# A nanobody against a carrier domain-containing protein

The starting nanobody sat on its target, a carrier domain-containing protein, mainly through its CDR3 loop.

Target sequence: MPVRLRIIAAIKQIADEQKVKLPPLTDELTLHETGFDSLAFAILVARLEDDLGVDPFTLSEDVTFPNTIGDFIRAYENVPA

Starting nanobody: QVQLVESGGGLVQAGDSLTLSCAASGRTSGIYAMGWFRQHPGKEREFVASILLRGGSTYYADSVKGRFTISRDDVKNMVYLQMNSLKPEDTAVYYCAASLLGFGYGDPYFYAYWGQGTQVTVSS

The two are predicted to dock like this:
């Protein structure tokens, strides 16, 4: 399963758990516009680490800050194998 | 849960120095960054400074760069904000905050835990 699809599935799962109504998850959707608070993002990152084996935001101080869902997904896609 | 308690605020004169302290307690092992934010009357909270608890990298808002220094004491679980050359424009409520995320250090939206704030008033 592509990394992008696994990330989108995790976002939707957490949104259901947190009772957050998600807008369409386009690459241009900002992280603020998701309606997730910082704790929800922390849960998301923790689950993706369990699922994908990586947390790209703590491995490198040079990672560009994600502003959008597209930026967030690309952070995982760009982790070297 | 993480609890943050600020101290050290007060009334000072322009040009003075002041040190703010933030004591962190509870489940602190998940914290990646601690920061200071401030809120001027009628305004949104703005970023002042942050420190990564791994590696110790620090970040500053342009308005305080060169005057303020953020530091930490690993043994005491304390974070400090040394404020030098204070100006009336620095008058605000200062908040300590903690983030569980490896990104967004300058954006209050990404900080999960907050102190109650400490008032700093700089008279001219």
């Amino acid at each position: 399963m592509p990394v992008r699809l696994r990330i989108i599935a995790a976002i939707k799962q957490i949104a259901d758990e947190q009772k957050v109504k998600l807008p369409p998850l386009t690459d241009e959707l900002t992280l603020h516009e998701t309606g997730f608070d910082s704790l929800a993002f922390a849960i998301l990152v923790a689950r993706l680490e369990d699922d994908l084996g990586v947390d790209p935001f703590t491995l490198s101080e040079d990672v560009t800050f994600p502003n959008t869902i597209g930026d967030f997904i690309r952070a995982y896609e760009n982790v070297p194998a | 849960q993480v609890q943050l308690v600020e101290s050290g605020g007060g009334l000072v004169q322009a040009g003075d120095s002041l040190t703010l302290s933030c004591a962190a307690s509870g489940r602190t092992s998940g914290i990646y960054a601690m920061g200071w934010f401030r809120q001027h009357p009628g305004k949104e909270r703005e970023f002042v400074a942050s420190i990564l608890l791994r590696g110790g990298s620090t970040y500053y808002a342009d308005s305080v760069k060169g005057r303020f220094t953020i530091s930490r004491d690993d043994v005491k679980n304390m974070v400090y904000l040394q404020m030098n050359s204070l100006k009336p424009e620095d008058t605000a409520v200062y908040y300590c905050a903690a983030s569980l995320l490896g990104f967004g250090y300058g954006d209050p939206y990404f900080y999960a835990y907050w102190g109650q704030g400490t008032q700093v008033t700089v008279s001219s």

Numbering runs sequentially along each chain, without an antibody scheme. CDR3 laid hydrophobic side chains against the target's helical Leu31, Phe41, Ala42 and Phe72 and its loop residues Phe57, Phe65 and Pro66, with hydrogen bonds to target His32 and Phe36. All structures and outcomes here were computed, so each verdict reflects a prediction and no assay.

## The target loop around Glu61 and Phe65

The first mutant, G104S, replaced a CDR3 glycine that grazed target Phe65. It was predicted to destabilize the complex severely and was dropped. No reliable pose emerged, and so slight a contact does not explain the loss.

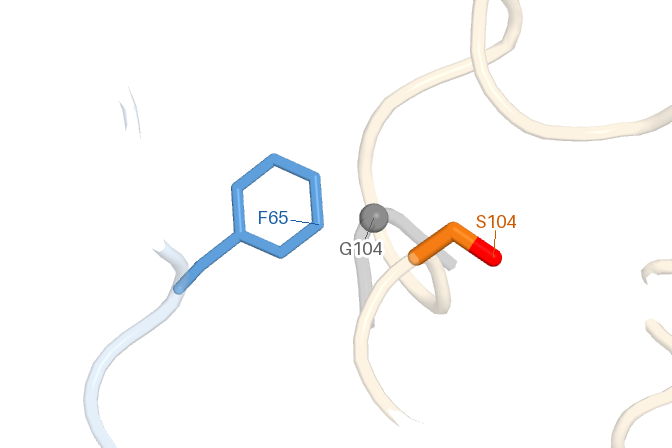
G104S beside target Phe65, with the old side chain gray, the new one orange and target residues blue. In every panel, a dashed line is a polar contact in that particular model; the text follows the consensus of the predictions, so the two can differ.

I31T in CDR1 and L52R in CDR2 changed residues with no steady hold on the target. The pair was predicted to be advantageous and became the best design so far. Binder Thr31 stayed uninvolved, while Arg52 formed a salt bridge with target Glu61 and hydrogen bonds to the backbone of Phe57 and Ser60. A long, positive side chain plausibly suits this acidic loop, though neither swap was tested alone.

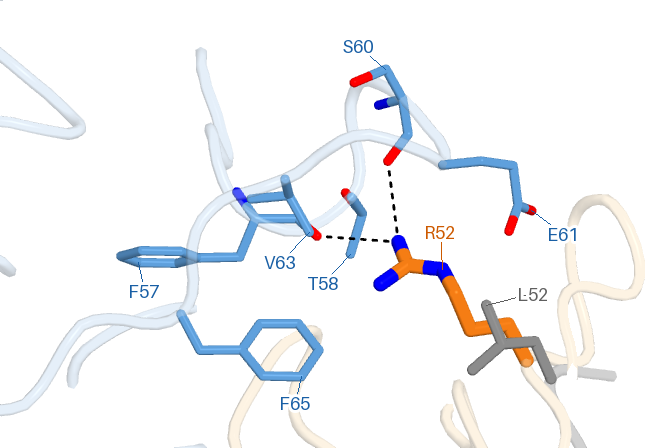
L52R with target Phe57, Ser60, Glu61 and their neighbors.

S57R replaced a CDR2 serine that hydrogen-bonded to target Glu61. The modelled interaction got stronger, and the swap was kept. Binder Arg57 bonded to the Glu61 backbone, lay against that residue and made a salt bridge with target Asp62, suggesting that reach and charge both helped.

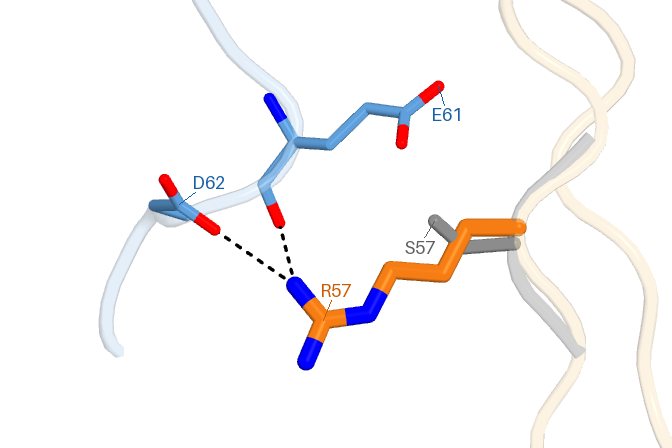
S57R with target Glu61 and Asp62.

## The aromatic patch and its rim

The next mutant combined Y32P, D107R and F110Y. Binder Tyr32 had rested on target Thr58, Asp107 had hydrogen-bonded to target His32, and Phe110 had packed against target Leu31, His32 and Phe41. It was a far poorer predicted binder and was discarded. The model could not place it confidently; the proline, the reversed charge or a hydroxyl in a greasy site could each be responsible.

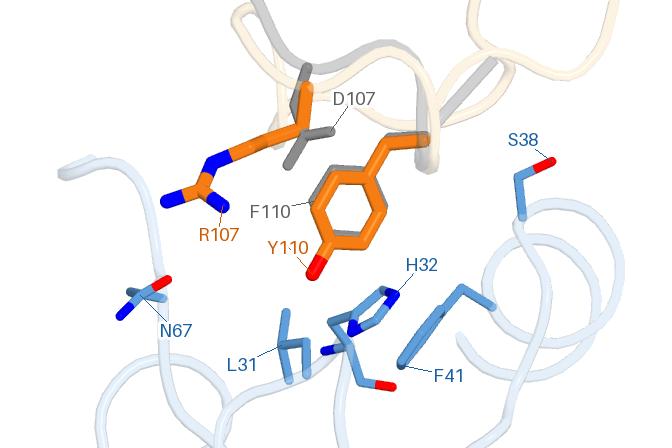
F110Y and D107R near target Leu31, His32 and Phe41.

R52H, F103I and F110L came together. Binder Arg52 had bonded to the backbone of target Phe57 and Ser60, Phe103 had nestled among target Leu31, Phe57, Phe65, Pro66 and Phe72, and Phe110 had covered the neighboring patch. The combination was predicted to be highly damaging and was not kept. It had no dependable pose. Smaller aliphatic side chains may have underfilled the site, but the loss of the arginine confounds that reading.

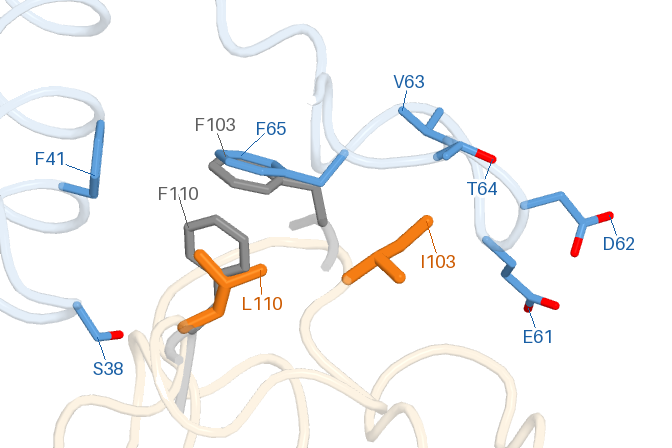
F103I and F110L with target Phe41, Phe65 and nearby residues.

Y32I replaced the CDR1 tyrosine lying on target Thr58. It was predicted to stabilize the complex and joined the best design so far. Ile32 only brushed Thr58, and binder Arg52 lost its bond to target Ser60, so the contacts do not account for the gain.

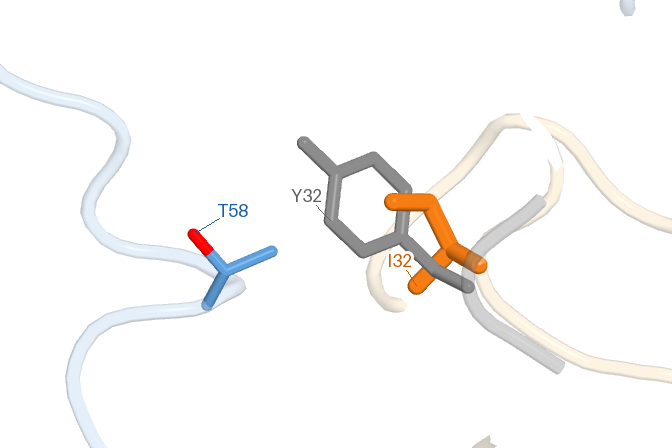
Y32I beside target Thr58.

G104S was then tried on this newer background, where the glycine still grazed target Phe65. It was predicted to be tolerated, with essentially no change, and was not adopted. Ser104 hydrogen-bonded to the backbone of target Pro66. Serine evidently could fit, so its earlier effect probably depended on the surrounding sequence.

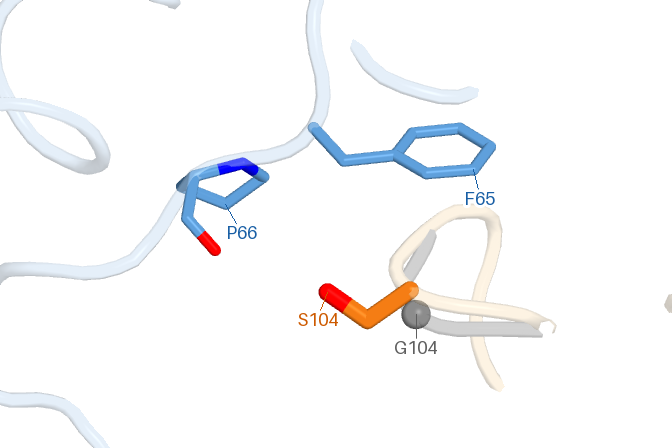
G104S with target Phe65 and Pro66.

## Around target His32 and Phe65

Y109G removed a binder tyrosine that lay against target His32 and hydrogen-bonded to the Phe36 backbone. The modelled interaction got much weaker, and the tyrosine stayed. Glycine merely skimmed target His32, Asp37 and Ser38, presumably because it had neither a ring for packing nor a hydroxyl for bonding.

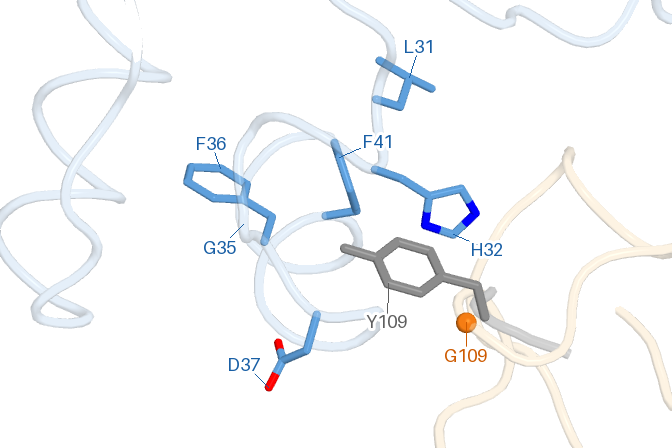
Y109G with target His32, Phe36, Asp37 and their neighbors.

F110P replaced the binder ring lying on target Leu31, His32 and Phe41. This mutant was far inferior by the score and was set aside. No convincing pose was found. Proline probably left the hydrophobic patch uncovered and may also have distorted CDR3.

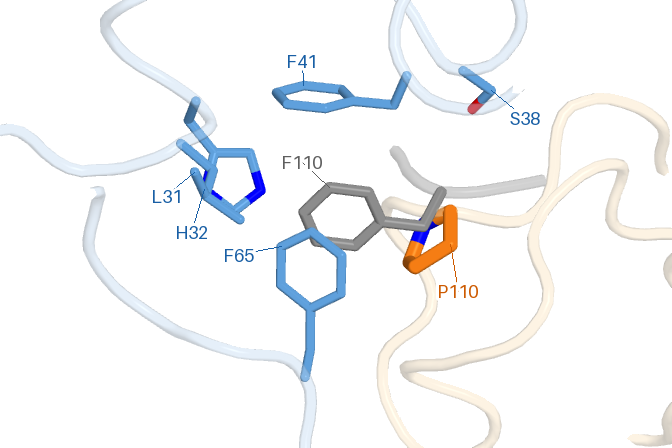
F110P near target Leu31, His32 and Phe41.

Y59V changed a CDR2 tyrosine that packed against target Phe65. The result was a poorer predicted binder and was dropped. Val59 made no lasting contact, most likely because it was too short to reach the ring.

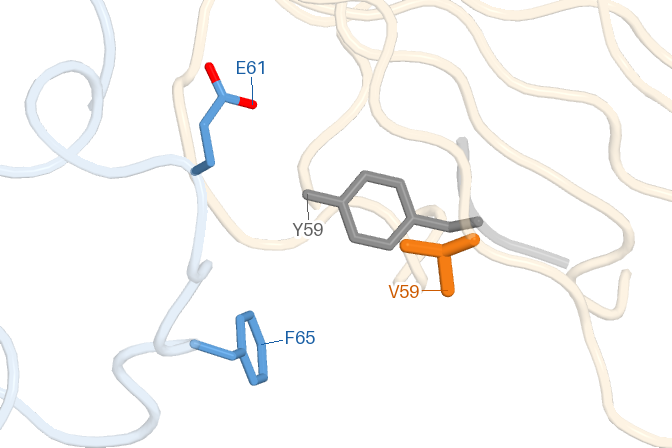
Y59V with target Glu61 and Phe65.

D107E lengthened the binder aspartate that hydrogen-bonded to target His32. It was predicted to destabilize the complex greatly, so aspartate remained. Glu107 had no steady partner. With the charge unchanged, the extra methylene probably put the carboxylate out of position.

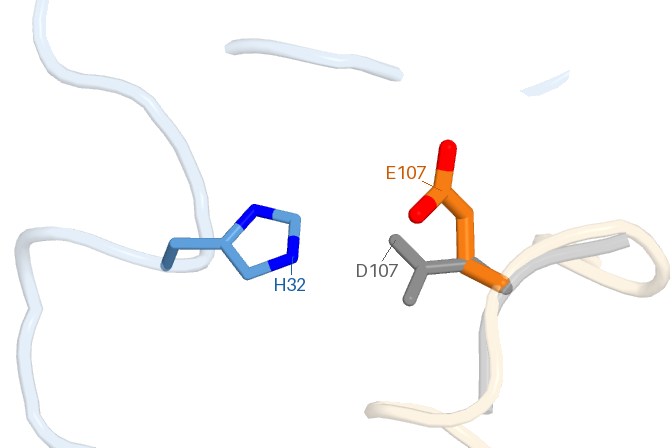
D107E beside target His32.

G104S, Y105P and G106Y rewrote a stretch of CDR3 in which Gly104 grazed target Phe65, Tyr105 packed on it and Gly106 had no regular contact. This mutant was superior by the score and became the best design so far. Ser104 and Pro105 both lay against Phe65, while Tyr106 made no steady contact. Binder Phe103 traded Phe65 for target Phe41 and Val45, binder Ile32 settled onto Thr58, and Phe110 lost touch with target His32. Replacing glycines and adding proline may have stiffened the loop in a useful shape, but no single swap can take the credit.

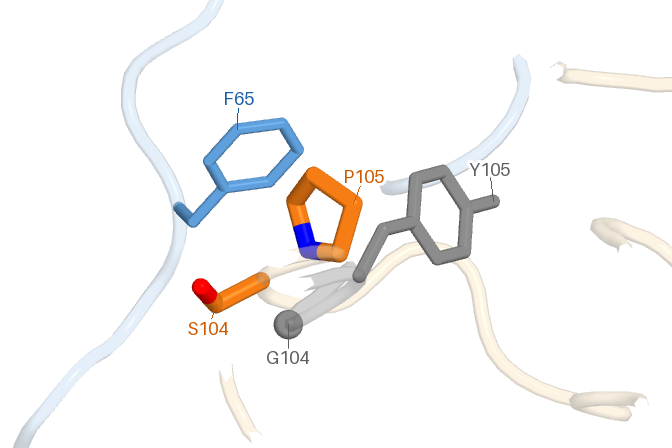
Y105P and G104S beside target Phe65.

## The hydrophobic pocket and the helix bearing Phe41

Y59F and F103D were paired. Binder Tyr59 had leaned on target Phe65, and Phe103 had filled the pocket lined by target Leu31, Phe41, Val45, Phe57, Pro66 and Phe72. The pair was predicted to be severely damaging and was rejected. No trustworthy pose remained. Burying a carboxylate among nonpolar residues is the likelier cause, although the lost tyrosine hydroxyl was not tested separately.

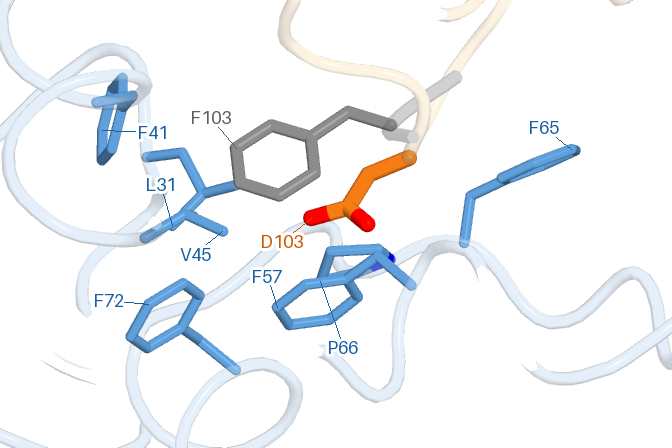
F103D laid onto the earlier design's pose, among target Leu31, Phe41, Val45, Phe57, Phe65, Pro66 and Phe72.

L100Q replaced a binder leucine resting on target Ala42. The modelled interaction became far weaker, and leucine was retained. Gln100 hardly reached Ala42, and binder Phe103 lost contact with target Val45. A polar amide probably suited this nonpolar helix surface poorly and may have unsettled the adjacent packing.

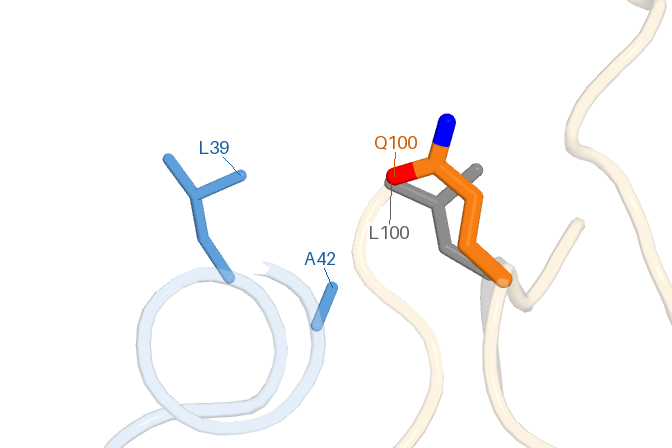
L100Q with target Leu39 and Ala42.

F110Y and Y111D altered the binder ring on target Leu31 and Phe41 and a tyrosine that just touched target Ser38. The mutant was a much poorer predicted binder and was not pursued. Its pose was uncertain. Both mutants containing Tyr110 fared badly, hinting that the hydroxyl was unwelcome, but each carried other swaps.

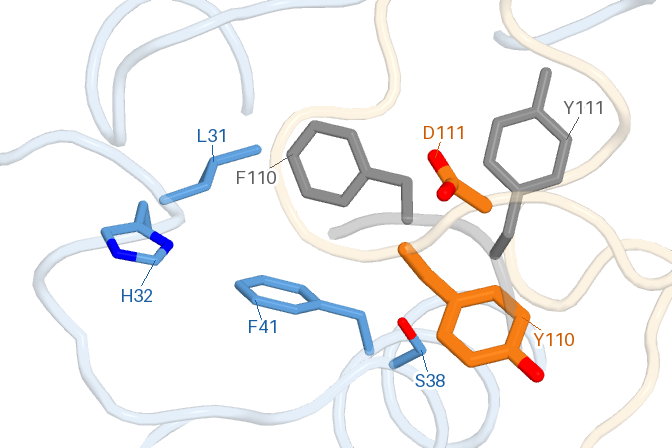
F110Y and Y111D near target Leu31, His32, Ser38 and Phe41.

R57N, Y59L and F103M followed. Binder Arg57 had bonded to the target's Glu61 backbone and lain on Val63, Tyr59 had touched target Phe65, and Phe103 had occupied the pocket. The trio was far inferior by the score and was discarded. Asn57 kept only the backbone bond, Leu59 lost Phe65, and Met103 held target Phe57, Pro66 and Phe72 but not Leu31, Phe41 or Val45. New hydrogen bonds from binder Arg52 and Ser104 to the target backbone apparently could not offset the lost packing.

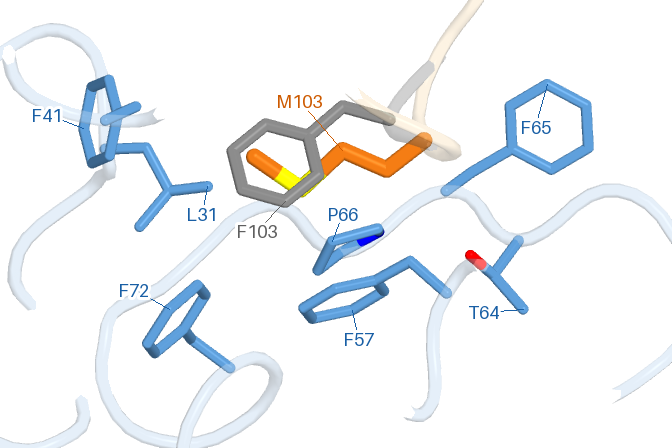
F103M among target Leu31, Phe41, Phe57, Pro66, Phe72 and their neighbors.

Y106F removed the hydroxyl from a binder tyrosine with no steady target contact. It was predicted to be roughly neutral, and tyrosine stayed. Phe106 brushed target Phe65, and the backbone of binder Ala112 gained a hydrogen bond to target Ser38. The hydroxyl seems to have mattered little.

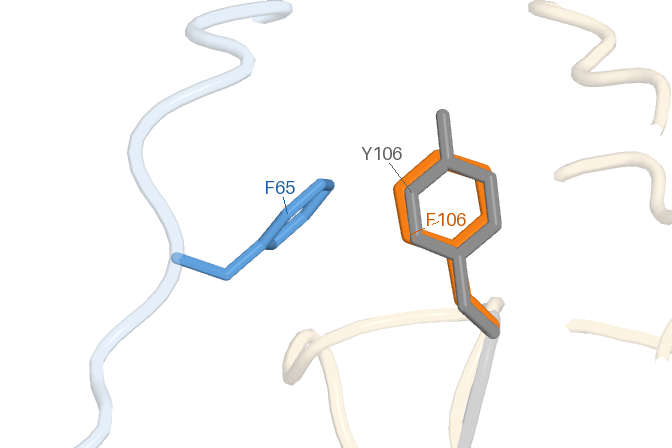
Y106F beside target Phe65.

## What this target wants

The best design overall carried I31T, Y32I, L52R, S57R, G104S, Y105P and G106Y. It was a far better predicted binder than the start, with a confidently modelled interface.

Final nanobody: QVQLVESGGGLVQAGDSLTLSCAASGRTSGTIAMGWFRQHPGKEREFVASIRLRGGRTYYADSVKGRFTISRDDVKNMVYLQMNSLKPEDTAVYYCAASLLGFSPYDPYFYAYWGQGTQVTVSS

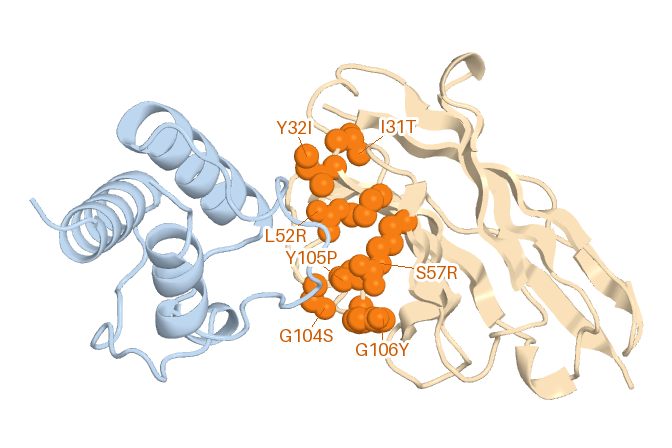
The final complex, with the target pale blue, the binder pale orange and side chains that differ from the start as orange spheres.

The predictions favor a hydrophobic center: binder Phe103 in the pocket between target Phe41, Phe57 and Phe72, Phe110 over target Leu31 and Phe41, and Leu100 on target Ala42. Phe103 was only changed alongside other residues, so its case is less direct, and neighboring Leu101 was never varied. At the rim, they favor the short Asp107 bonded to target His32, Tyr109 reaching the target's Phe36 backbone, and an aromatic ring at binder position 59 against target Phe65.

Arginines at binder positions 52 and 57 suited the target's acidic loop, although their final hydrogen bonds were to its backbone and the earlier salt bridges did not persist. Isoleucine was preferred to tyrosine at binder position 32, and Ser104, Pro105 and Tyr106 helped as a set, with phenylalanine about equally acceptable at 106.

The predictions argue against putting polar or charged groups into the hydrophobic center, trimming the aromatic anchors, or lengthening Asp107 even with its charge preserved.